Reshaping a minibinder against a Rho-GAP domain-containing protein

The surface covered by this binder is a patch of neighboring helices, bordered by a loop near the start of the target chain. It mixes small hydrophobic side chains with aromatic and charged ones. The target is a Rho-GAP domain-containing protein from Betaproteobacteria, possibly a single domain of it, and the binder is a helical miniprotein of 67 residues.

Target sequence: MSTAGLFSRTGVRYEVALDVLGAIIAHHSEQIAIERDKPQPDENAIKVAELAKSSLRDLREALEPDDEDGIESVIQRFGQQARDLYASN

Starting binder: SEEEEEEAALEEEGRKALEALQLYIELTKARHGPEAAEEDEELYARLQKALDARDFPEFERLLAQIQ

The two are predicted to dock like this:
Amino acid sequence: MSTAGLFSRTGVRYEVALDVLGAIIAHHSEQIAIERDKPQPDENAIKVAELAKSSLRDLREALEPDDEDGIESVIQRFGQQARDLYASN
Amino acid sequence: SEEEEEEAALEEEGRKALEALQLYIELTKARHGPEAAEEDEELYARLQKALDARDFPEFERLLAQIQ
């Protein structure tokens, strides 16, 4: 195991990629719960959020620790989305 | 030289790890409040110091504590 390989394969970037996807999934779960508590829930919004969660769960489950390009893609693409979703807090 | 290129690559990979950790800290604070990230911020500072000193074995040791 090389030092460079250790930083890439077992390092914090893989764990962060998983957590980024998890944070977005958690956001959708919260939005679904809020919408369902409304007097007139928007059922299409719930369906869209459920589909987004399903897609993100599949992506999270498929991501391998040695998939360096995939890990980087998740961080770059979904890291900004996660920041945007939580910025109003 | 080959040694200089290897150390530059290790530094670049370490900076990428720090950038990822910073994102994690930001999300942790946003989701759970600033107190939830206090230990991670301290670890970030130690990781940055080790990387600035090019102490790659110490950097790796510190990374192993992120669990």
């Amino acid at each position: 195991m090389s030092t460079a390989g250790l930083f890439s394969r077992t390092g914090v970037r893989y764990e962060v990629a998983l957590d980024v996807l998890g944070a977005i999934i958690a956001h959708h779960s919260e939005q679904i719960a809020i919408e369902r508590d409304k007097p007139q829930p928007d059922e299409n919004a719930i369906k869209v959020a459920e589909l987004a969660k399903s897609s993100l769960r599949d992506l999270r489950e498929a991501l391998e620790p040695d998939d360096e390009d995939g890990i980087e893609s998740v961080i770059q693409r979904f890291g900004q989305q996660a920041r945007d979703l939580y910025a109003s807090n | 030289s080959e040694e200089e290129e290897e150390e530059a690559a290790l530094e670049e990979e370490g900076r990428k790890a720090l950038e990822a950790l910073q994102l994690y800290i930001e999300l942790t604070k946003a989701r759970h409040g600033p107190e939830a990230a206090e230990e991670d911020e301290e670890l970030y500072a130690r990781l940055q110091k080790a990387l600035d000193a090019r102490d790659f074995p110490e950097f790796e040791r510190l990374l192993a504590q992120i669990q």

All structures here are modelled, and every effect on binding is predicted from them, not measured.

At the outset, the binder's first helix supplies most of the interface. Its A20, L23, Y24 and L27 cover the area around target V16 and V20, and its E26 forms a salt bridge with target R83. The third helix reaches target L6 and V12.

The first design, Y24R/I66V, is predicted to strengthen binding. In the first helix, tyrosine lies against target V16 and D19, whereas arginine keeps only V16. At loop position 66, valine settles against target V12, which isoleucine merely grazes. Either change could be responsible, and both are carried forward.

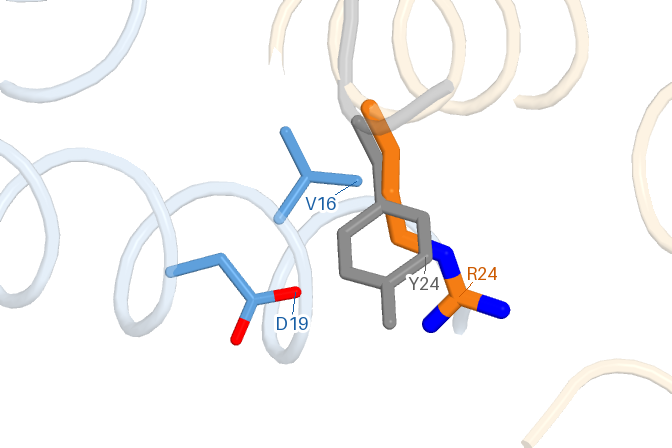
Y24R beside target V16 and D19, with the old side chain in gray, the new one in orange and target residues in blue. These views use one predicted model apiece and draw its polar contacts as dashes; a bond that most other predictions lack is treated as absent in the text.

A20V/R24K/E26Q is far inferior by the score to the best design so far. Before the change, binder A20 rests on target R13 and V16, binder R24 on target V16, and binder E26 pairs with target R83. Afterward, the model cannot place the binder reliably. Crowding or the lost charge could contribute, and the set is dropped.

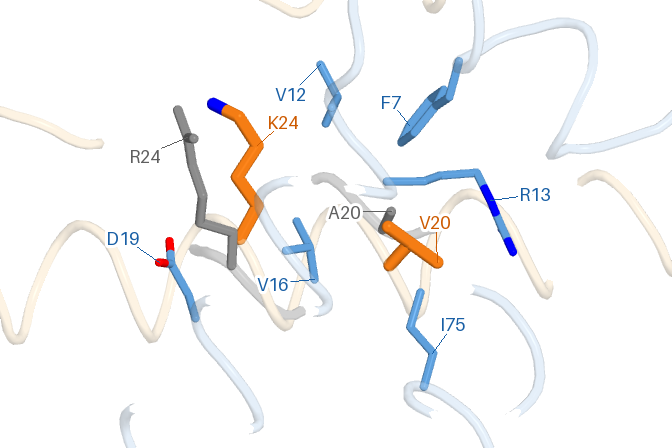
A20V and R24K with target F7, V12, R13, V16, D19 and I75.

A20V alone also underperforms badly in silico. Alanine's fit against target R13 and V16 again gives way to an uncertain placement. Valine branches close to the backbone, so it probably needs more room than this spot offers. That is enough to account for the previous result, leaving R24K and E26Q unjudged.

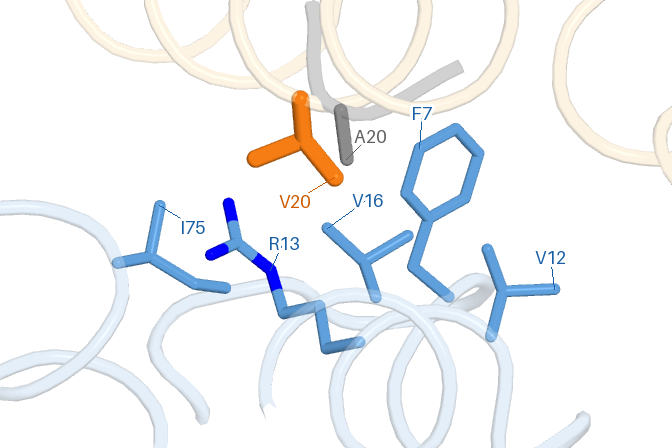
A20V among target F7, V12, R13, V16 and I75.

With A45V, predicted binding is essentially unchanged. This position in the second helix makes no lasting contact with the target as either residue, and alanine stays.

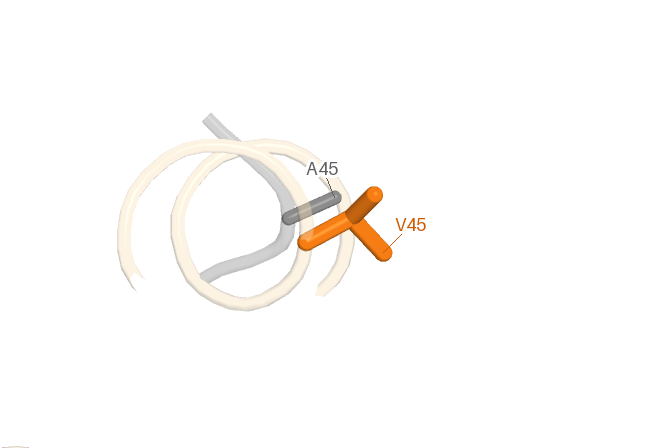
A45V, with no target residue near enough to draw.

R24F makes the design less likely to bind, by the model. Phenylalanine keeps the contact with target V16 and adds D19, while binder L23 gains target G79. More contacts evidently need not mean a better interface. A plausible reading is that the acidic neighborhood of target D19 suits a positive side chain better than a nonpolar ring.

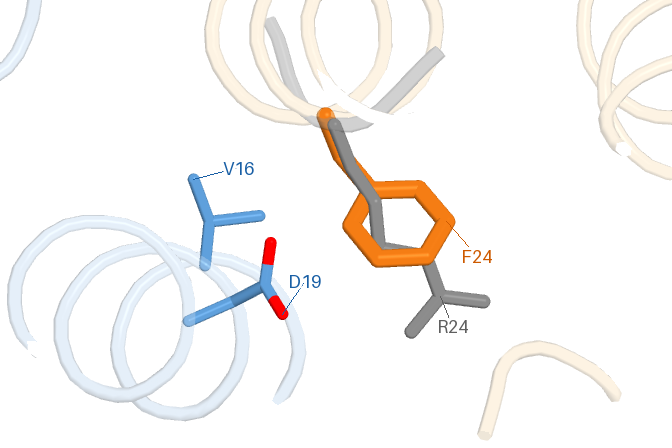
R24F next to target V16 and D19.

R24L/L27V/F59H is predicted to weaken binding greatly. The original residues cover target V16, target V20 and A82, and target F7, respectively, but the variant has no dependable bound arrangement. It removes a charge, shortens a hydrophobic side chain and makes a ring more polar, and these effects cannot be separated.

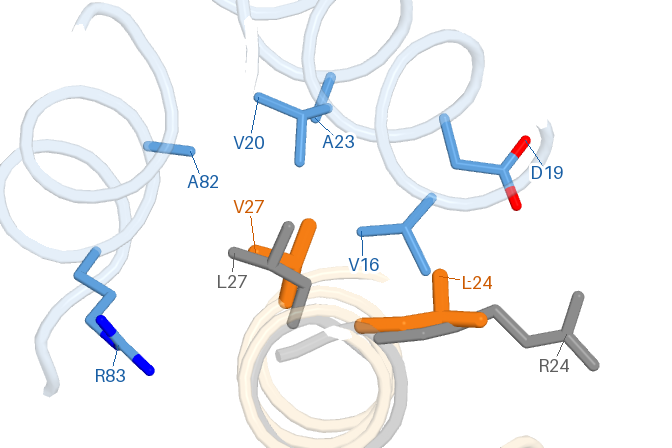
L27V and R24L with target V16, D19, V20, A23, A82 and R83.

K16R/L27R/L63H is likewise much inferior by the score. Binder K16 normally lies along target R13, binder L27 on target V20 and A82, and binder L63 on target F7 and V12. How the variant docks is unclear. Putting polar groups in place of two interface leucines is a likely cost, though neither change is isolated.

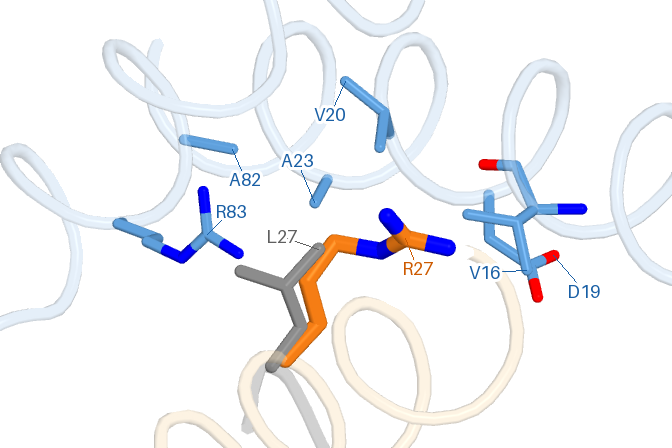
L27R, overlaid on the earlier design's pose, with target V16, D19, V20, A23, A82 and R83.

E13Y/A30M underperforms by a wide margin in silico. Binder E13 touches target F7 and forms a salt bridge with target R13, although it also sits near the like charge of target E68. Binder A30 meets target Y86. With both enlarged, the model settles on no convincing complex, perhaps because of bulk or the missing ion pair.

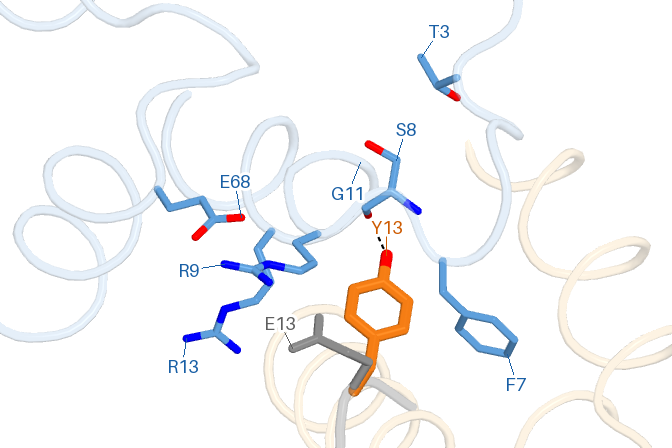
E13Y amid target T3, F7, S8, R9, G11, R13 and E68.

R31V leaves the binder far less likely to bind, by the model. Late in the first helix, arginine reaches target A23 and Y86, while the valine variant yields no trustworthy contacts. Arginine's long chain can serve as a packing surface, and valine may be too short to replace it, besides being less comfortable in a helix.

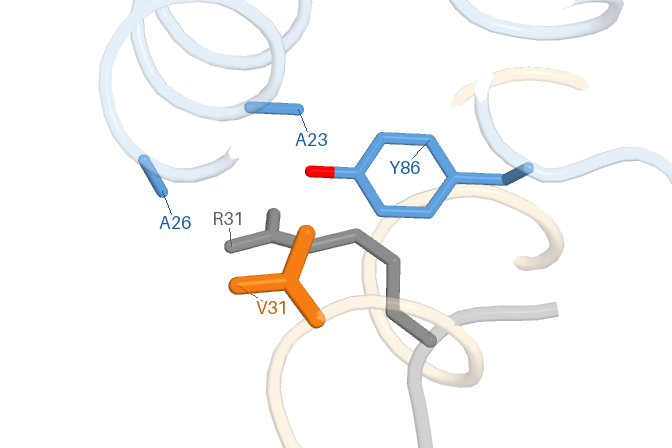
R31V near target A23, A26 and Y86.

L21F is predicted to weaken binding. Both side chains only brush target V12 and V16. Elsewhere, binder R24 gains a salt bridge to target D19, and binder E13 loses its bridge to target R13. The ring adds no packing, but the contacts do not clearly explain the decline.

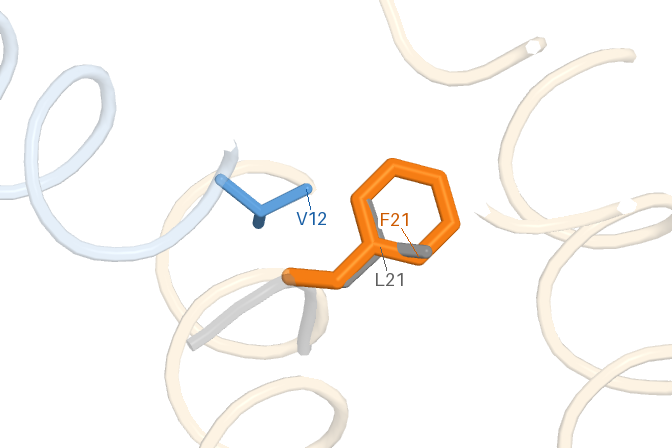
L21F beside target V12.

L10K is far superior by the score and joins the best design so far. Leucine hardly reaches target L6, whereas lysine lies against both L6 and F7. Binder E13 and E60 gain hydrogen bonds to the backbone of target L6 and S8, respectively, and binder L23 meets target G79. The bridge from binder E13 to target R13 is lost, as is binder L63's contact with target V12. A closer fit to the target's loop seems to outweigh these losses, perhaps because lysine can pack with its carbon chain while leaving its charge in water.

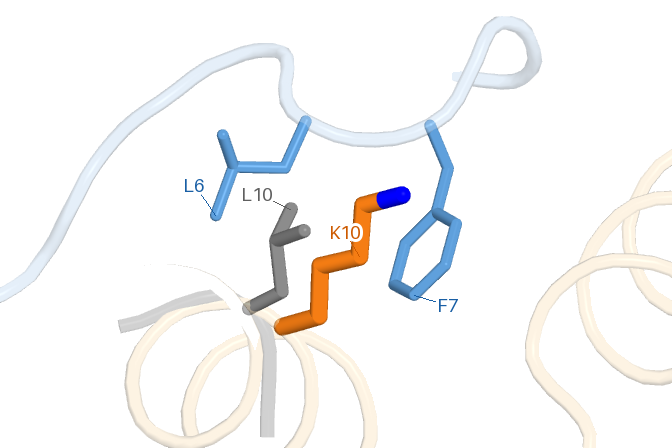
L10K with target L6 and F7.

On this new background, L63W is predicted to weaken binding sharply. The third-helix leucine fits against target F7 and R9, and with tryptophan the binder's position becomes uncertain. The double ring is probably too large for the space.

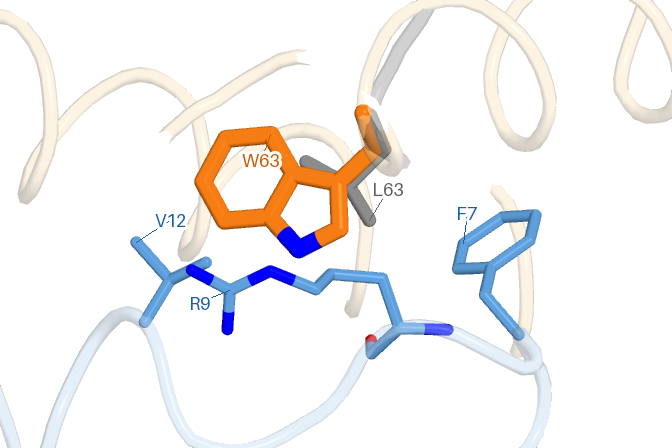
L63W, overlaid on the earlier design's pose, with target F7, R9 and V12.

F59I strongly underperforms in silico. Phenylalanine in the third helix contacts target F7, while isoleucine holds no steady contact and the binder shifts. Binder L21 gains target V12 and binder R24 pairs with target E15, but binder K10 leaves target L6 and F7, and binder E13 loses its backbone hydrogen bond to target L6. The meeting of two aromatic rings appears to keep the binder aligned on the loop.

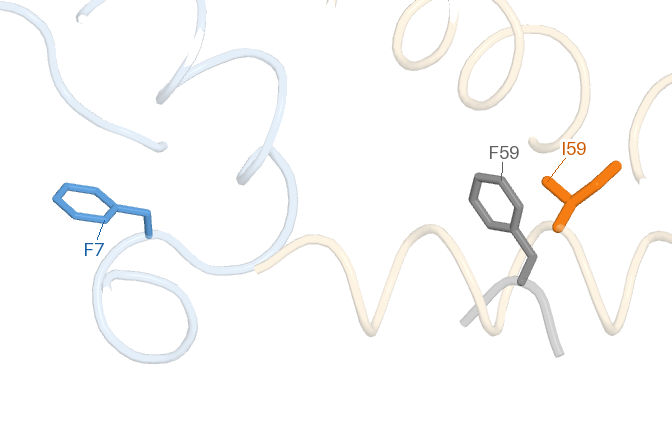
F59I next to target F7.

The model finds K16Y/L27H/F59L much less likely to bind. The replaced residues contact target R13, V20, A82 and F7, and no reliable arrangement emerges for their successors. Losing the ring at position 59 fits the preceding result, but the other substitutions may share the blame.

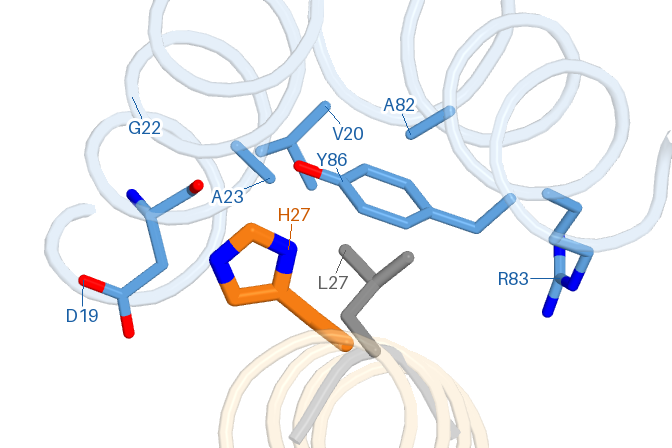
L27H, overlaid on the earlier design's pose, with target D19, V20, G22, A23, A82, R83 and Y86.

A9L/A17I/K29F outperforms the best design so far in silico, and all three are kept. Binder A9 only skims target L6, whereas leucine reaches target M1. Binder A17 has glancing contact with target V12 and R13, whereas isoleucine nestles against F7 and R13. Position 29 has no stable target contact either way. Binder E13 also gains target T3, binder L21 gains target V12, and binder R24 bridges to target E15. Filling gaps along the first helix is a reasonable explanation, though no single substitution can claim it.

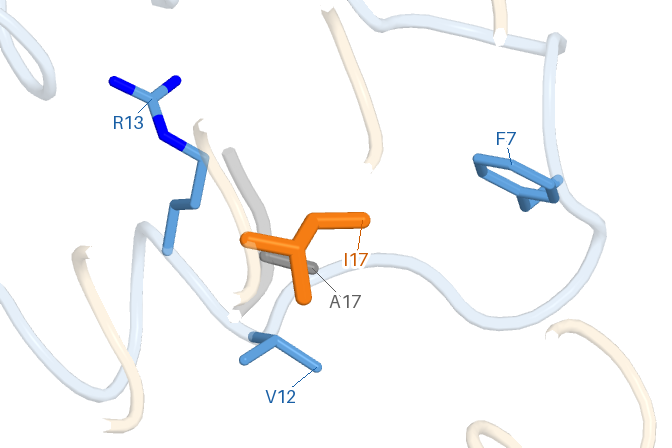
A17I with target F7, V12 and R13.

L21A is greatly inferior by the score. Leucine now rests on target V12, which alanine cannot reach, and binder I17 also loses target F7. Since both a smaller residue here and a larger one earlier fare worse, leucine's size appears well matched, and it may support I17 one helical turn away.

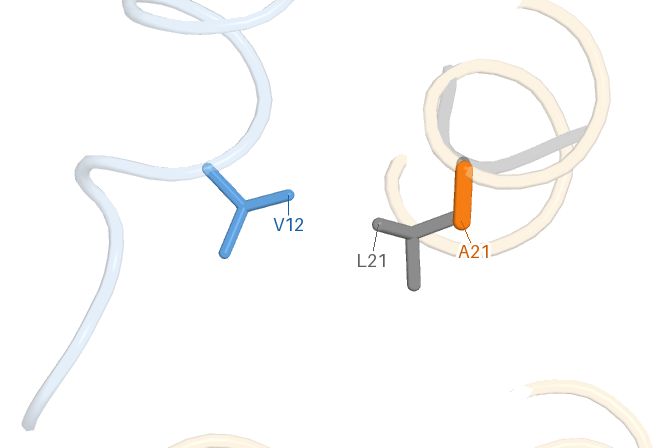
L21A beside target V12.

The best design overall carries A9L/L10K/A17I/Y24R/K29F/I66V. It is far superior to the start by the score, and its interface is modelled with confidence.

Final binder: SEEEEEEALKEEEGRKILEALQLRIELTFARHGPEAAEEDEELYARLQKALDARDFPEFERLLAQVQ

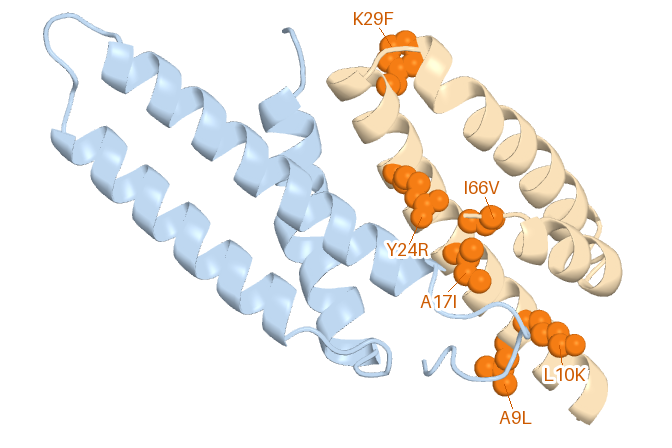
The final complex, with the target in pale blue, the binder in pale orange and side chains that differ from the start as orange spheres.

The predictions favor a binder that surrounds target F7, using K10, E13 and I17 from the first helix and F56, F59, E60 and L63 from the third. Hydrogen bonds from binder E60 to target S8, and from the backbone of binder V66 to target R9, add to the hold on this loop. Over the target's helices, they favor a small alanine at binder position 20, with leucines at 21, 23 and 27 covering target V12, V16 and V20. Long charged side chains complete the interface: binder R24 pairs with target E15 and D19, binder E26 pairs with target R83, and binder R31 lies against target A23 and Y86. The clearest things to avoid are extra bulk at binder positions 20 and 63, a much larger or smaller residue at 21, a nonpolar ring at 24, a short branched residue at 31 and loss of the aromatic ring at 59.